Researcher: The target is the arginine repressor from Actinomycetota.

Target sequence: MTQATVSRDVADIGLKKNSAGNYVLAQEEELKTILKTLVKKVTYSANIVLINTLPAAGQTVASYLDKAKLDGVMGSVAGDDTIFLLVAEDHDAETITIELRALKED

Starting binder: SSEEEEEKYERILRAFRKELKRIARAGKKRPVSIRSLIRLFLSLREAMPPKIKNGKVDEAEVLSFESQFREAAKRGDEEEIVEVARRFLDFISQ

Predicted structure:
Amino acid sequence: MTQATVSRDVADIGLKKNSAGNYVLAQEEELKTILKTLVKKVTYSANIVLINTLPAAGQTVASYLDKAKLDGVMGSVAGDDTIFLLVAEDHDAETITIELRALKED
Amino acid sequence: SSEEEEEKYERILRAFRKELKRIARAGKKRPVSIRSLIRLFLSLREAMPPKIKNGKVDEAEVLSFESQFREAAKRGDEEEIVEVARRFLDFISQ
Repeated sequence: MTQATVSRDVADIGLKKNSAGNYVLAQEEELKTILKTLVKKVTYSANIVLINTLPAAGQTVASYLDKAKLDGVMGSVAGDDTIFLLVAEDHDAETITIELRALKED
Repeated sequence: SSEEEEEKYERILRAFRKELKRIARAGKKRPVSIRSLIRLFLSLREAMPPKIKNGKVDEAEVLSFESQFREAAKRGDEEEIVEVARRFLDFISQ
């Protein structure tokens, strides 16, 4: 098997081999930590994912979410303790909410 | 608690199923992003209970699906990743 080819989406989420030869999400560990420590709630309404953070953490959390390249997120607005993610019509805000909750609850 | 862990698993499973439907609905359109599918598969495997009511889920087959998924990821074969994920959903939904 060649080591020269990695798909775009596999590369984008940072799937890396650990010392045991298993693929892990190295970049996702930083995101998990931020979600666990700075995010209070993830929910959705219609095509908007709402994320409540600790005070003054909104822009920090938004930066990590941008790095995660969430499928279907068209853009975001971050305030002091609140983030709105705009979700494209061909994607599902509930799915993104569950994806983020799973990382936070892990 | 075991109930909270099963509820978490069921929510992730619902999202995983929805994501496969989204990808299938896109049909032959290219490119189709599968980043959420990959994340949900890994989250689902991590949240999967060790036993589903007296071992109704064959652990050896679960490990085989995980191995196939990881090998498809190593090859960078996005179509194979989707196919393995779909077959896994069928298997765990019985």

Modeller: Every structure and change in binding described here is predicted, not measured.

Researcher: Binder Lys8, in helix 1, only grazes target Glu105 and Asp106. How would you characterise K8V?

Modeller: Strongly unfavourable for predicted binding. No reliable complex emerges, which such faint contacts do not explain.

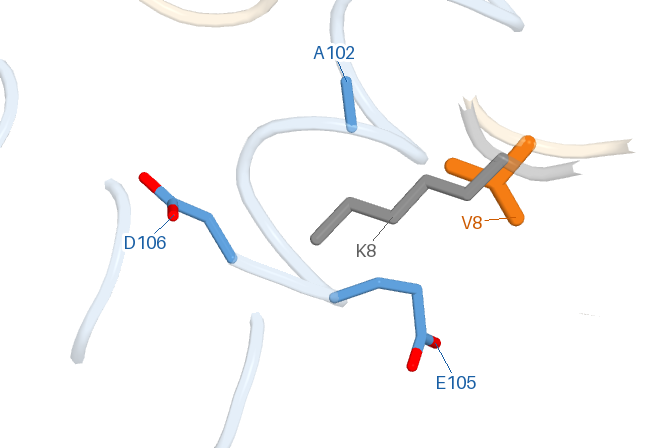
K8V is shown near target Ala102, Glu105 and Asp106, with the old side chain gray, the new one orange and target residues blue. Here and below, any dashes link polar atoms that lie close in one sampled model; a bond that most other predictions lack is treated as absent in the text.

Researcher: Ser36, in helix 2, hydrogen-bonds to target Glu99 and, through its backbone, to Asp71. Is S36N good or bad?

Modeller: Very bad, the prediction says. The binder finds no convincing placement, perhaps because asparagine is too large to fit between those acids.

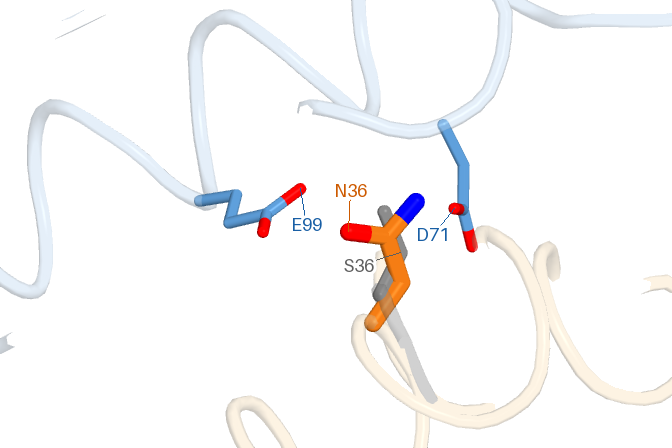
S36N is overlaid on the earlier pose beside target Asp71 and Glu99.

Researcher: Loop residue Ser33 hydrogen-bonds to target Asp71. How would you categorise S33N?

Modeller: Sharply affinity-reducing, as modelled. The docking becomes uncertain; this starting arrangement may depend on serine's short hydrogen bond.

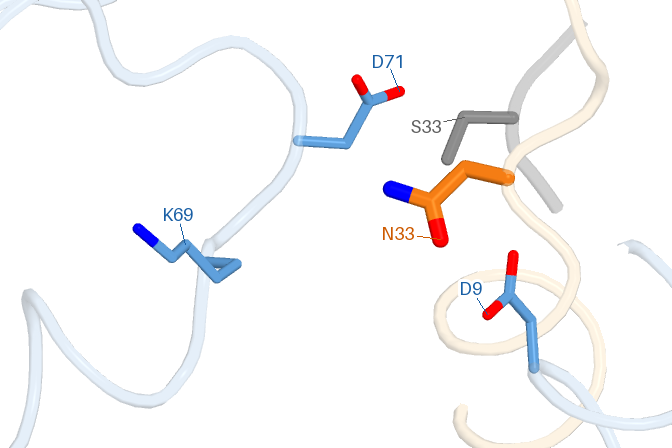
S33N appears with target Asp9, Lys69 and Asp71.

Researcher: Arg70, in helix 3, brushes target Asn22 and Tyr23. Which way does binding move with R70Y?

Modeller: Neither way appreciably in the prediction, so arginine stays. Tyrosine lies against target Leu15, Lys16 and Tyr23, but that extra packing apparently adds little.

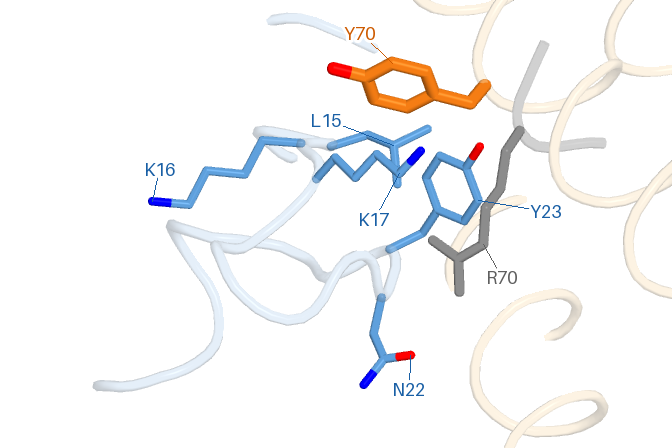
R70Y appears with target Leu15, Lys16, Asn22 and Tyr23.

Researcher: Arg22, in helix 1, rests against target His91 and hydrogen-bonds to it. How would binding shift with R22E?

Modeller: It is expected to weaken greatly, with no dependable pose. Glutamate probably loses that bond and brings negative charge near target Asp71 and Asp90.

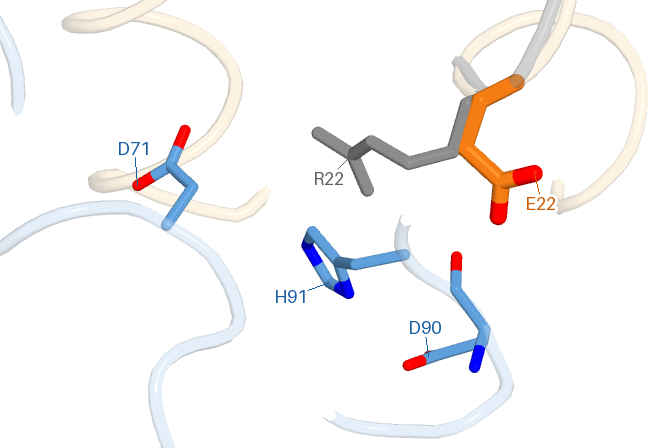
R22E is overlaid on the earlier pose beside target Asp71, Asp90 and His91.

Researcher: Ala15, in helix 1, sits against target Thr95 and Ile98. What is the effect of A15L?

Modeller: Predicted binding suffers badly. No clear arrangement forms, possibly because leucine crowds the target helix.

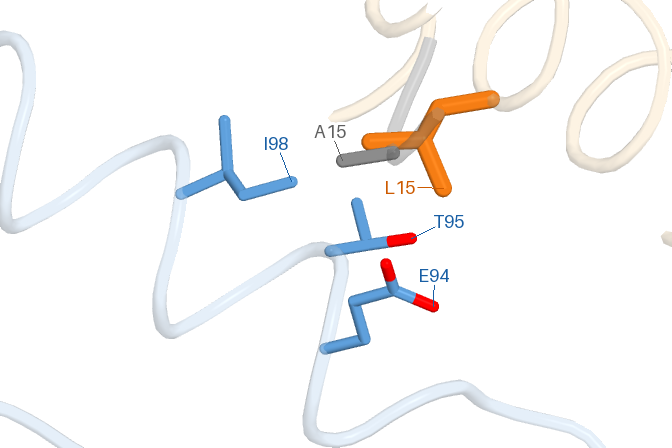
A15L appears with target Glu94, Thr95 and Ile98.

Researcher: Glu78, in helix 4, hydrogen-bonds to target Ser7 and the backbone of Asp9, close to that aspartate's charge. Good or bad: E78S?

Modeller: Neither, by prediction, so it is not kept. Serine touches target Val6 instead. Relief from repulsion may offset the lost bonds.

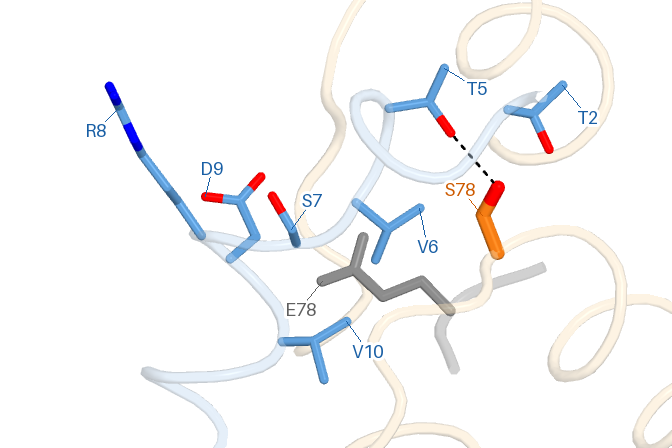
E78S appears with target Val6, Ser7 and Asp9.

Researcher: Arg39, in helix 2, forms salt bridges with target Glu28 and Glu99 and hydrogen-bonds to the Ala68 backbone. Which category fits R39M?

Modeller: Heavily affinity-reducing in the computation, with no trustworthy complex. Methionine is long but uncharged, so it presumably cannot replace those polar links.

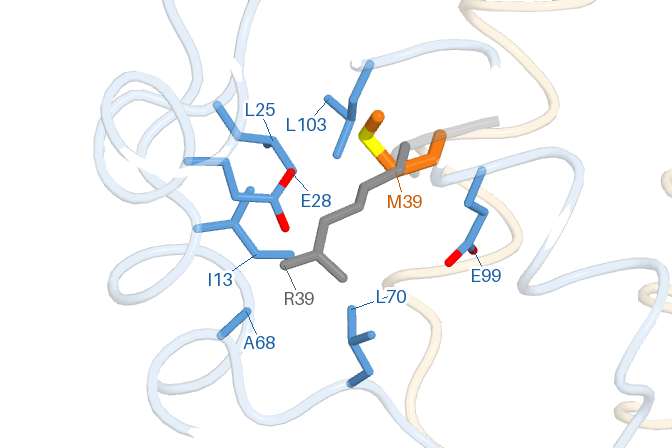
R39M appears with target Glu28, Ala68 and Glu99.

Researcher: And the direction for R39Y, replacing that same bridging arginine?

Modeller: Steeply downward for predicted binding, and the placement is unresolved. Tyrosine can donate a hydrogen bond, but likely cannot satisfy both glutamates.

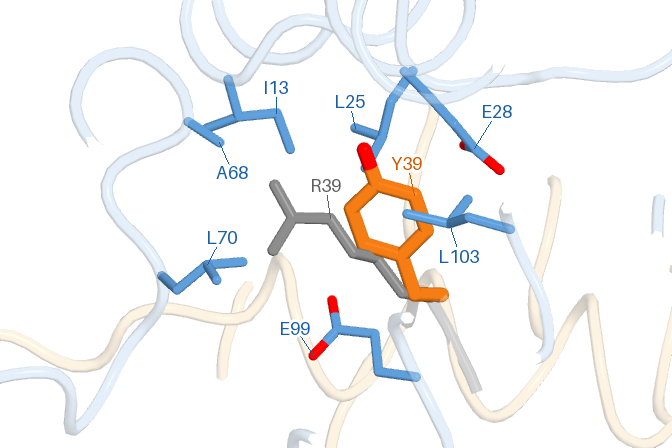
R39Y appears with target Glu28, Ala68 and Glu99.

Researcher: Leu40, in helix 2, leans on target Glu99. What would L40F do to binding?

Modeller: Weaken it greatly, according to the prediction. No credible fit appears; the rigid ring may need more room than is available.

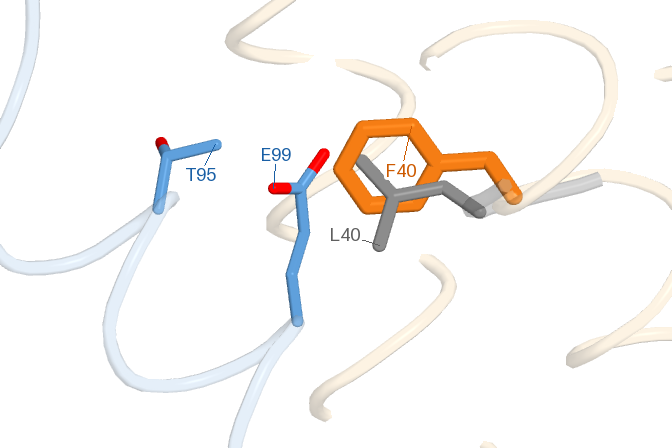
L40F appears with target Thr95 and Glu99.

Researcher: Back at Arg39, between target Glu28 and Glu99, how would you describe R39L?

Modeller: Highly unfavourable as computed, leaving no well-defined complex. A hydrophobic side chain probably leaves both acids without their positive partner.

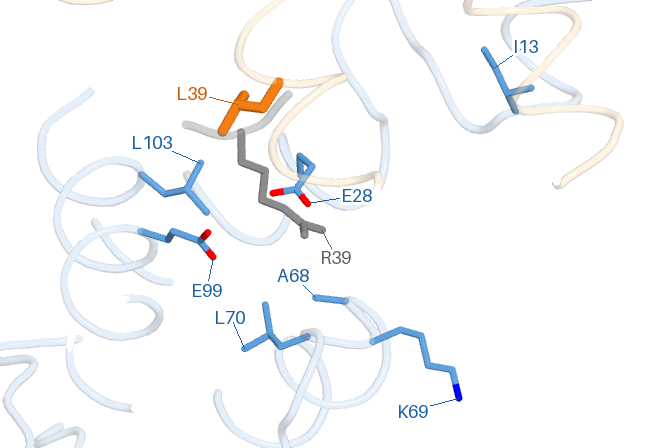
R39L appears with target Glu28, Ala68 and Glu99.

Researcher: Glu19, in helix 1, sits near the like charge of target Asp71. Is E19K good or bad?

Modeller: Good for predicted binding, and this variant becomes the current lead. Lysine forms salt bridges with target Asp71 and Glu99, plausibly turning repulsion into attraction. The binder also repositions: its Arg22 reaches the backbone of target Asp90, while its Ser33 loses a hydrogen bond to target Asp71.

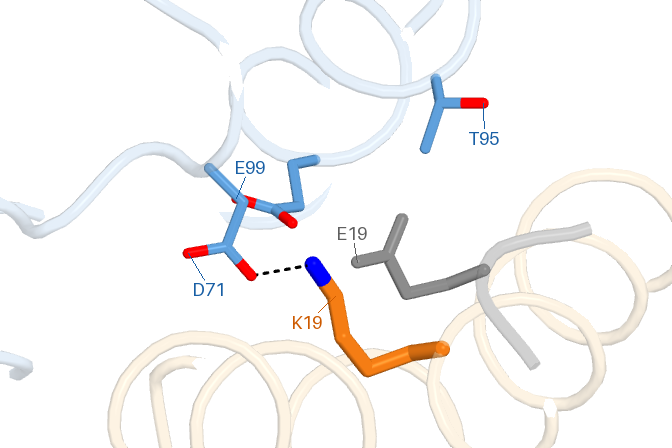
E19K appears with target Asp71, Thr95 and Glu99.

Researcher: In the current lead, Glu46 in helix 2 has no consistent target contact. How does E46Q classify?

Modeller: Affinity-enhancing, as modelled, so it joins E19K. Glutamine meets target Ala102 and hydrogen-bonds to its backbone. An amide can donate that bond where a carboxylate cannot, and removing a charge near target Asp106 may also help. Elsewhere, binder Arg11 gains a salt bridge to target Glu94, while binder Lys19 loses its bridge to target Glu99.

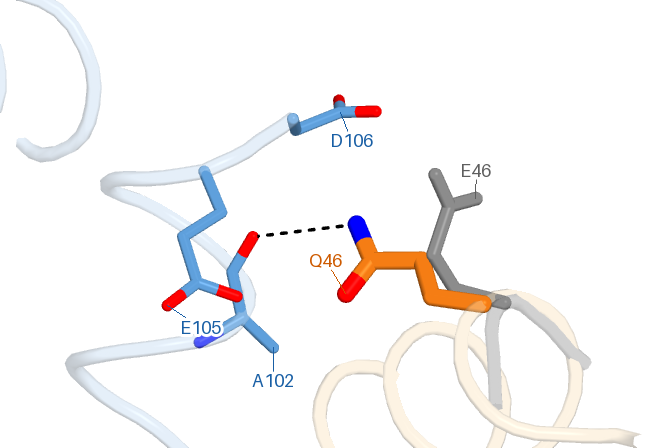
E46Q is shown near target Ala102, Glu105 and Asp106, with the old binder overlaid on the new pose.

Researcher: Glu78 now has no regular partner on the target. Which direction does E78F take binding?

Modeller: Far downward in the prediction, so the current lead stands. Phenylalanine contacts target Asp9 and Ile13, but the binder moves and its Arg11 loses target Glu94. The new packing may draw it out of a better arrangement.

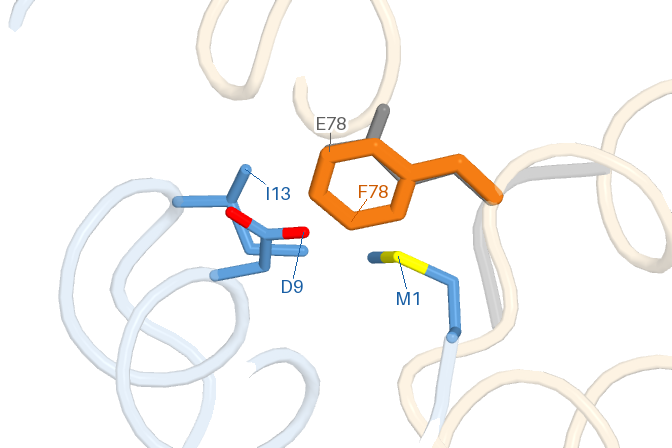
E78F is shown near target Asp9 and Ile13, with the old binder overlaid on the new pose.

Researcher: Ser43, in helix 2, just skims target Ile98 and Ala102. How would binding respond to S43A?

Modeller: It is predicted to strengthen, and the swap enters the current lead. Alanine's contacts are equally faint, so they do not explain the gain. Binder Leu42 now meets target Leu103, though binder Arg14 loses its bridge to target Glu94. Alanine may steady the helix and suit these nonpolar neighbours better than a hydroxyl does.

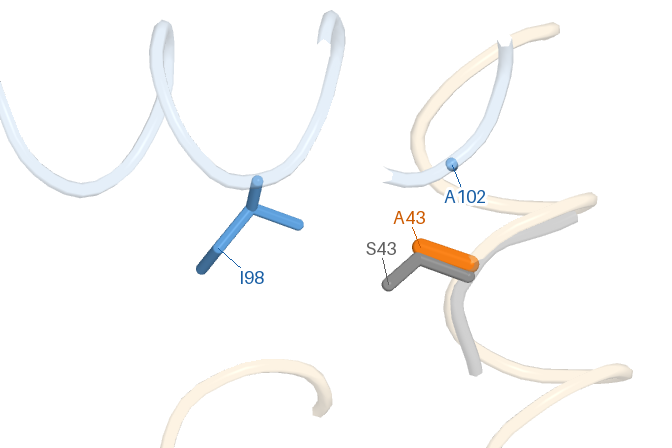
S43A appears with target Ile98 and Ala102.

Researcher: Ser33 now rests on target Lys69 and hydrogen-bonds to its backbone. Characterise S33P.

Modeller: Neutral: predicted binding is about the same, and serine stays. Proline sits against target Asp71, and binder Arg22 loses its hydrogen bond to target His91. The serine hydroxyl seems dispensable in this arrangement.

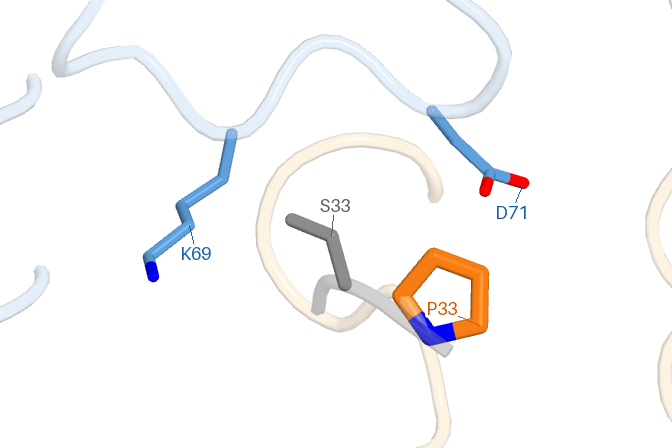
S33P appears with target Lys69 and Asp71.

Researcher: Is S33Q, replacing that same contact with target Lys69, good or bad?

Modeller: Neither, as computed, so it is not adopted. Glutamine hardly reaches target Asp71, but binder Val32 settles against target Lys69 and Asp71, perhaps compensating.

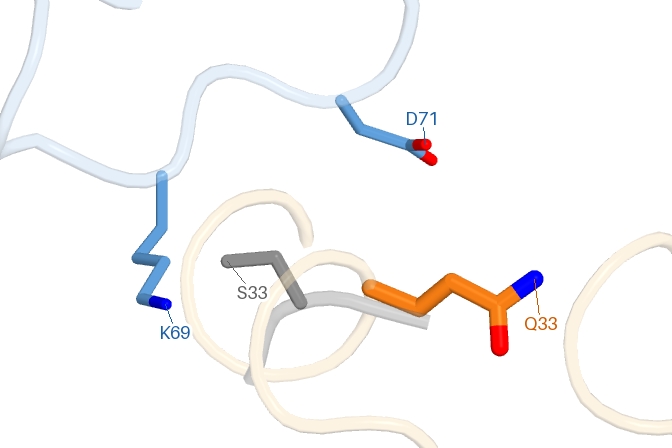
S33Q appears with target Lys69 and Asp71.

Researcher: Arg39 still links target Glu28, Glu99 and the Ala68 backbone, and also touches Leu103. Where does R39M fall in the current lead?

Modeller: It is predicted to be strongly affinity-reducing, and is dropped. Methionine keeps the packing against target Glu99 and Leu103 but loses the salt bridges and hydrogen bond, suggesting packing alone is insufficient.

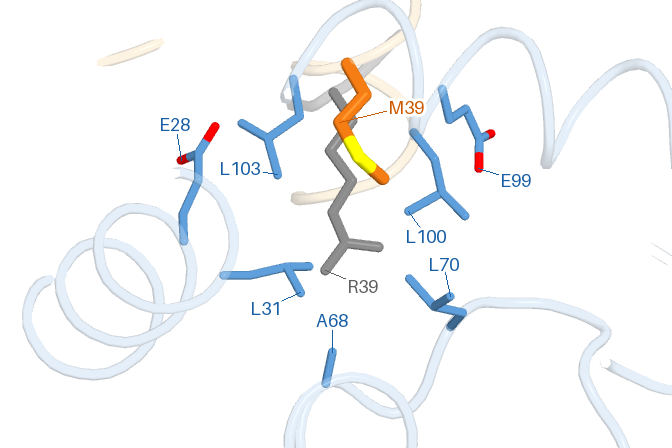
R39M appears with target Glu28, Ala68, Glu99 and Leu103.

Researcher: Which way does binding go when R39I replaces that glutamate-bridging arginine?

Modeller: Sharply downward, by prediction, so arginine stays. Isoleucine also touches target Glu99 and Leu103, and the binder shifts. The missing polar links are again the likely cause.

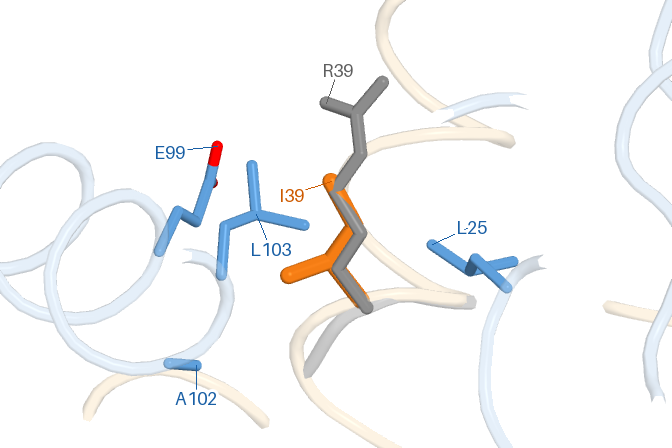
R39I is shown near target Glu99 and Leu103, with the old binder overlaid on the new pose.

Researcher: Which design is best overall?

Modeller: E19K/S43A/E46Q, with predicted binding far better than the starting binder's.

Final sequence: SSEEEEEKYERILRAFRKKLKRIARAGKKRPVSIRSLIRLFLALRQAMPPKIKNGKVDEAEVLSFESQFREAAKRGDEEEIVEVARRFLDFISQ

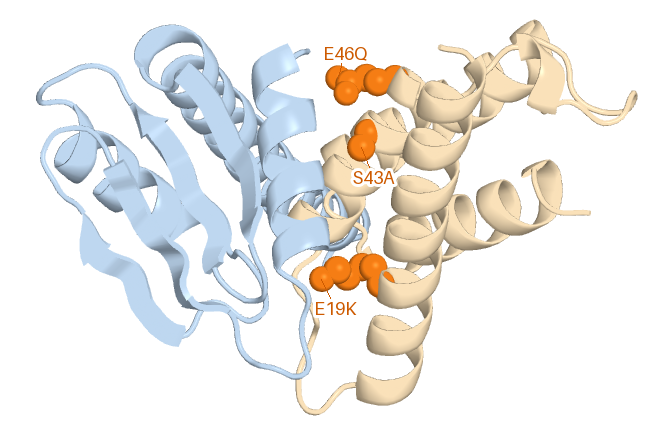
The final complex shows the target in pale blue and the binder in pale orange, with side chains that differ from the start as orange spheres.

Researcher: What does this target want from a binder?

Modeller: The predictions favour positive side chains facing its acids. Binder Arg39 pairs with target Glu28 and Glu99, supported by binder Arg35 and a small hydrogen-bonding Ser36. Along helix 1, Arg11, Lys18 and Lys19 pair with target Glu94, Asp92 and Asp71 respectively, while binder Arg22 bonds to target Asp90 and His91.

Against the target helix bearing Ile98, Ala102 and Leu103, they favour leucines at binder positions 40 and 42, alanine at 43 and a neutral hydrogen-bond donor at 46. They disfavour acids at 19 and 22, uncharged replacements at 39, valine at 8, phenylalanine at 78 and, at least in the starting binder, extra bulk at 15, 36 and 40. Position 33 depends on context: asparagine fares poorly at the start, yet proline and glutamine are tolerated in the final design.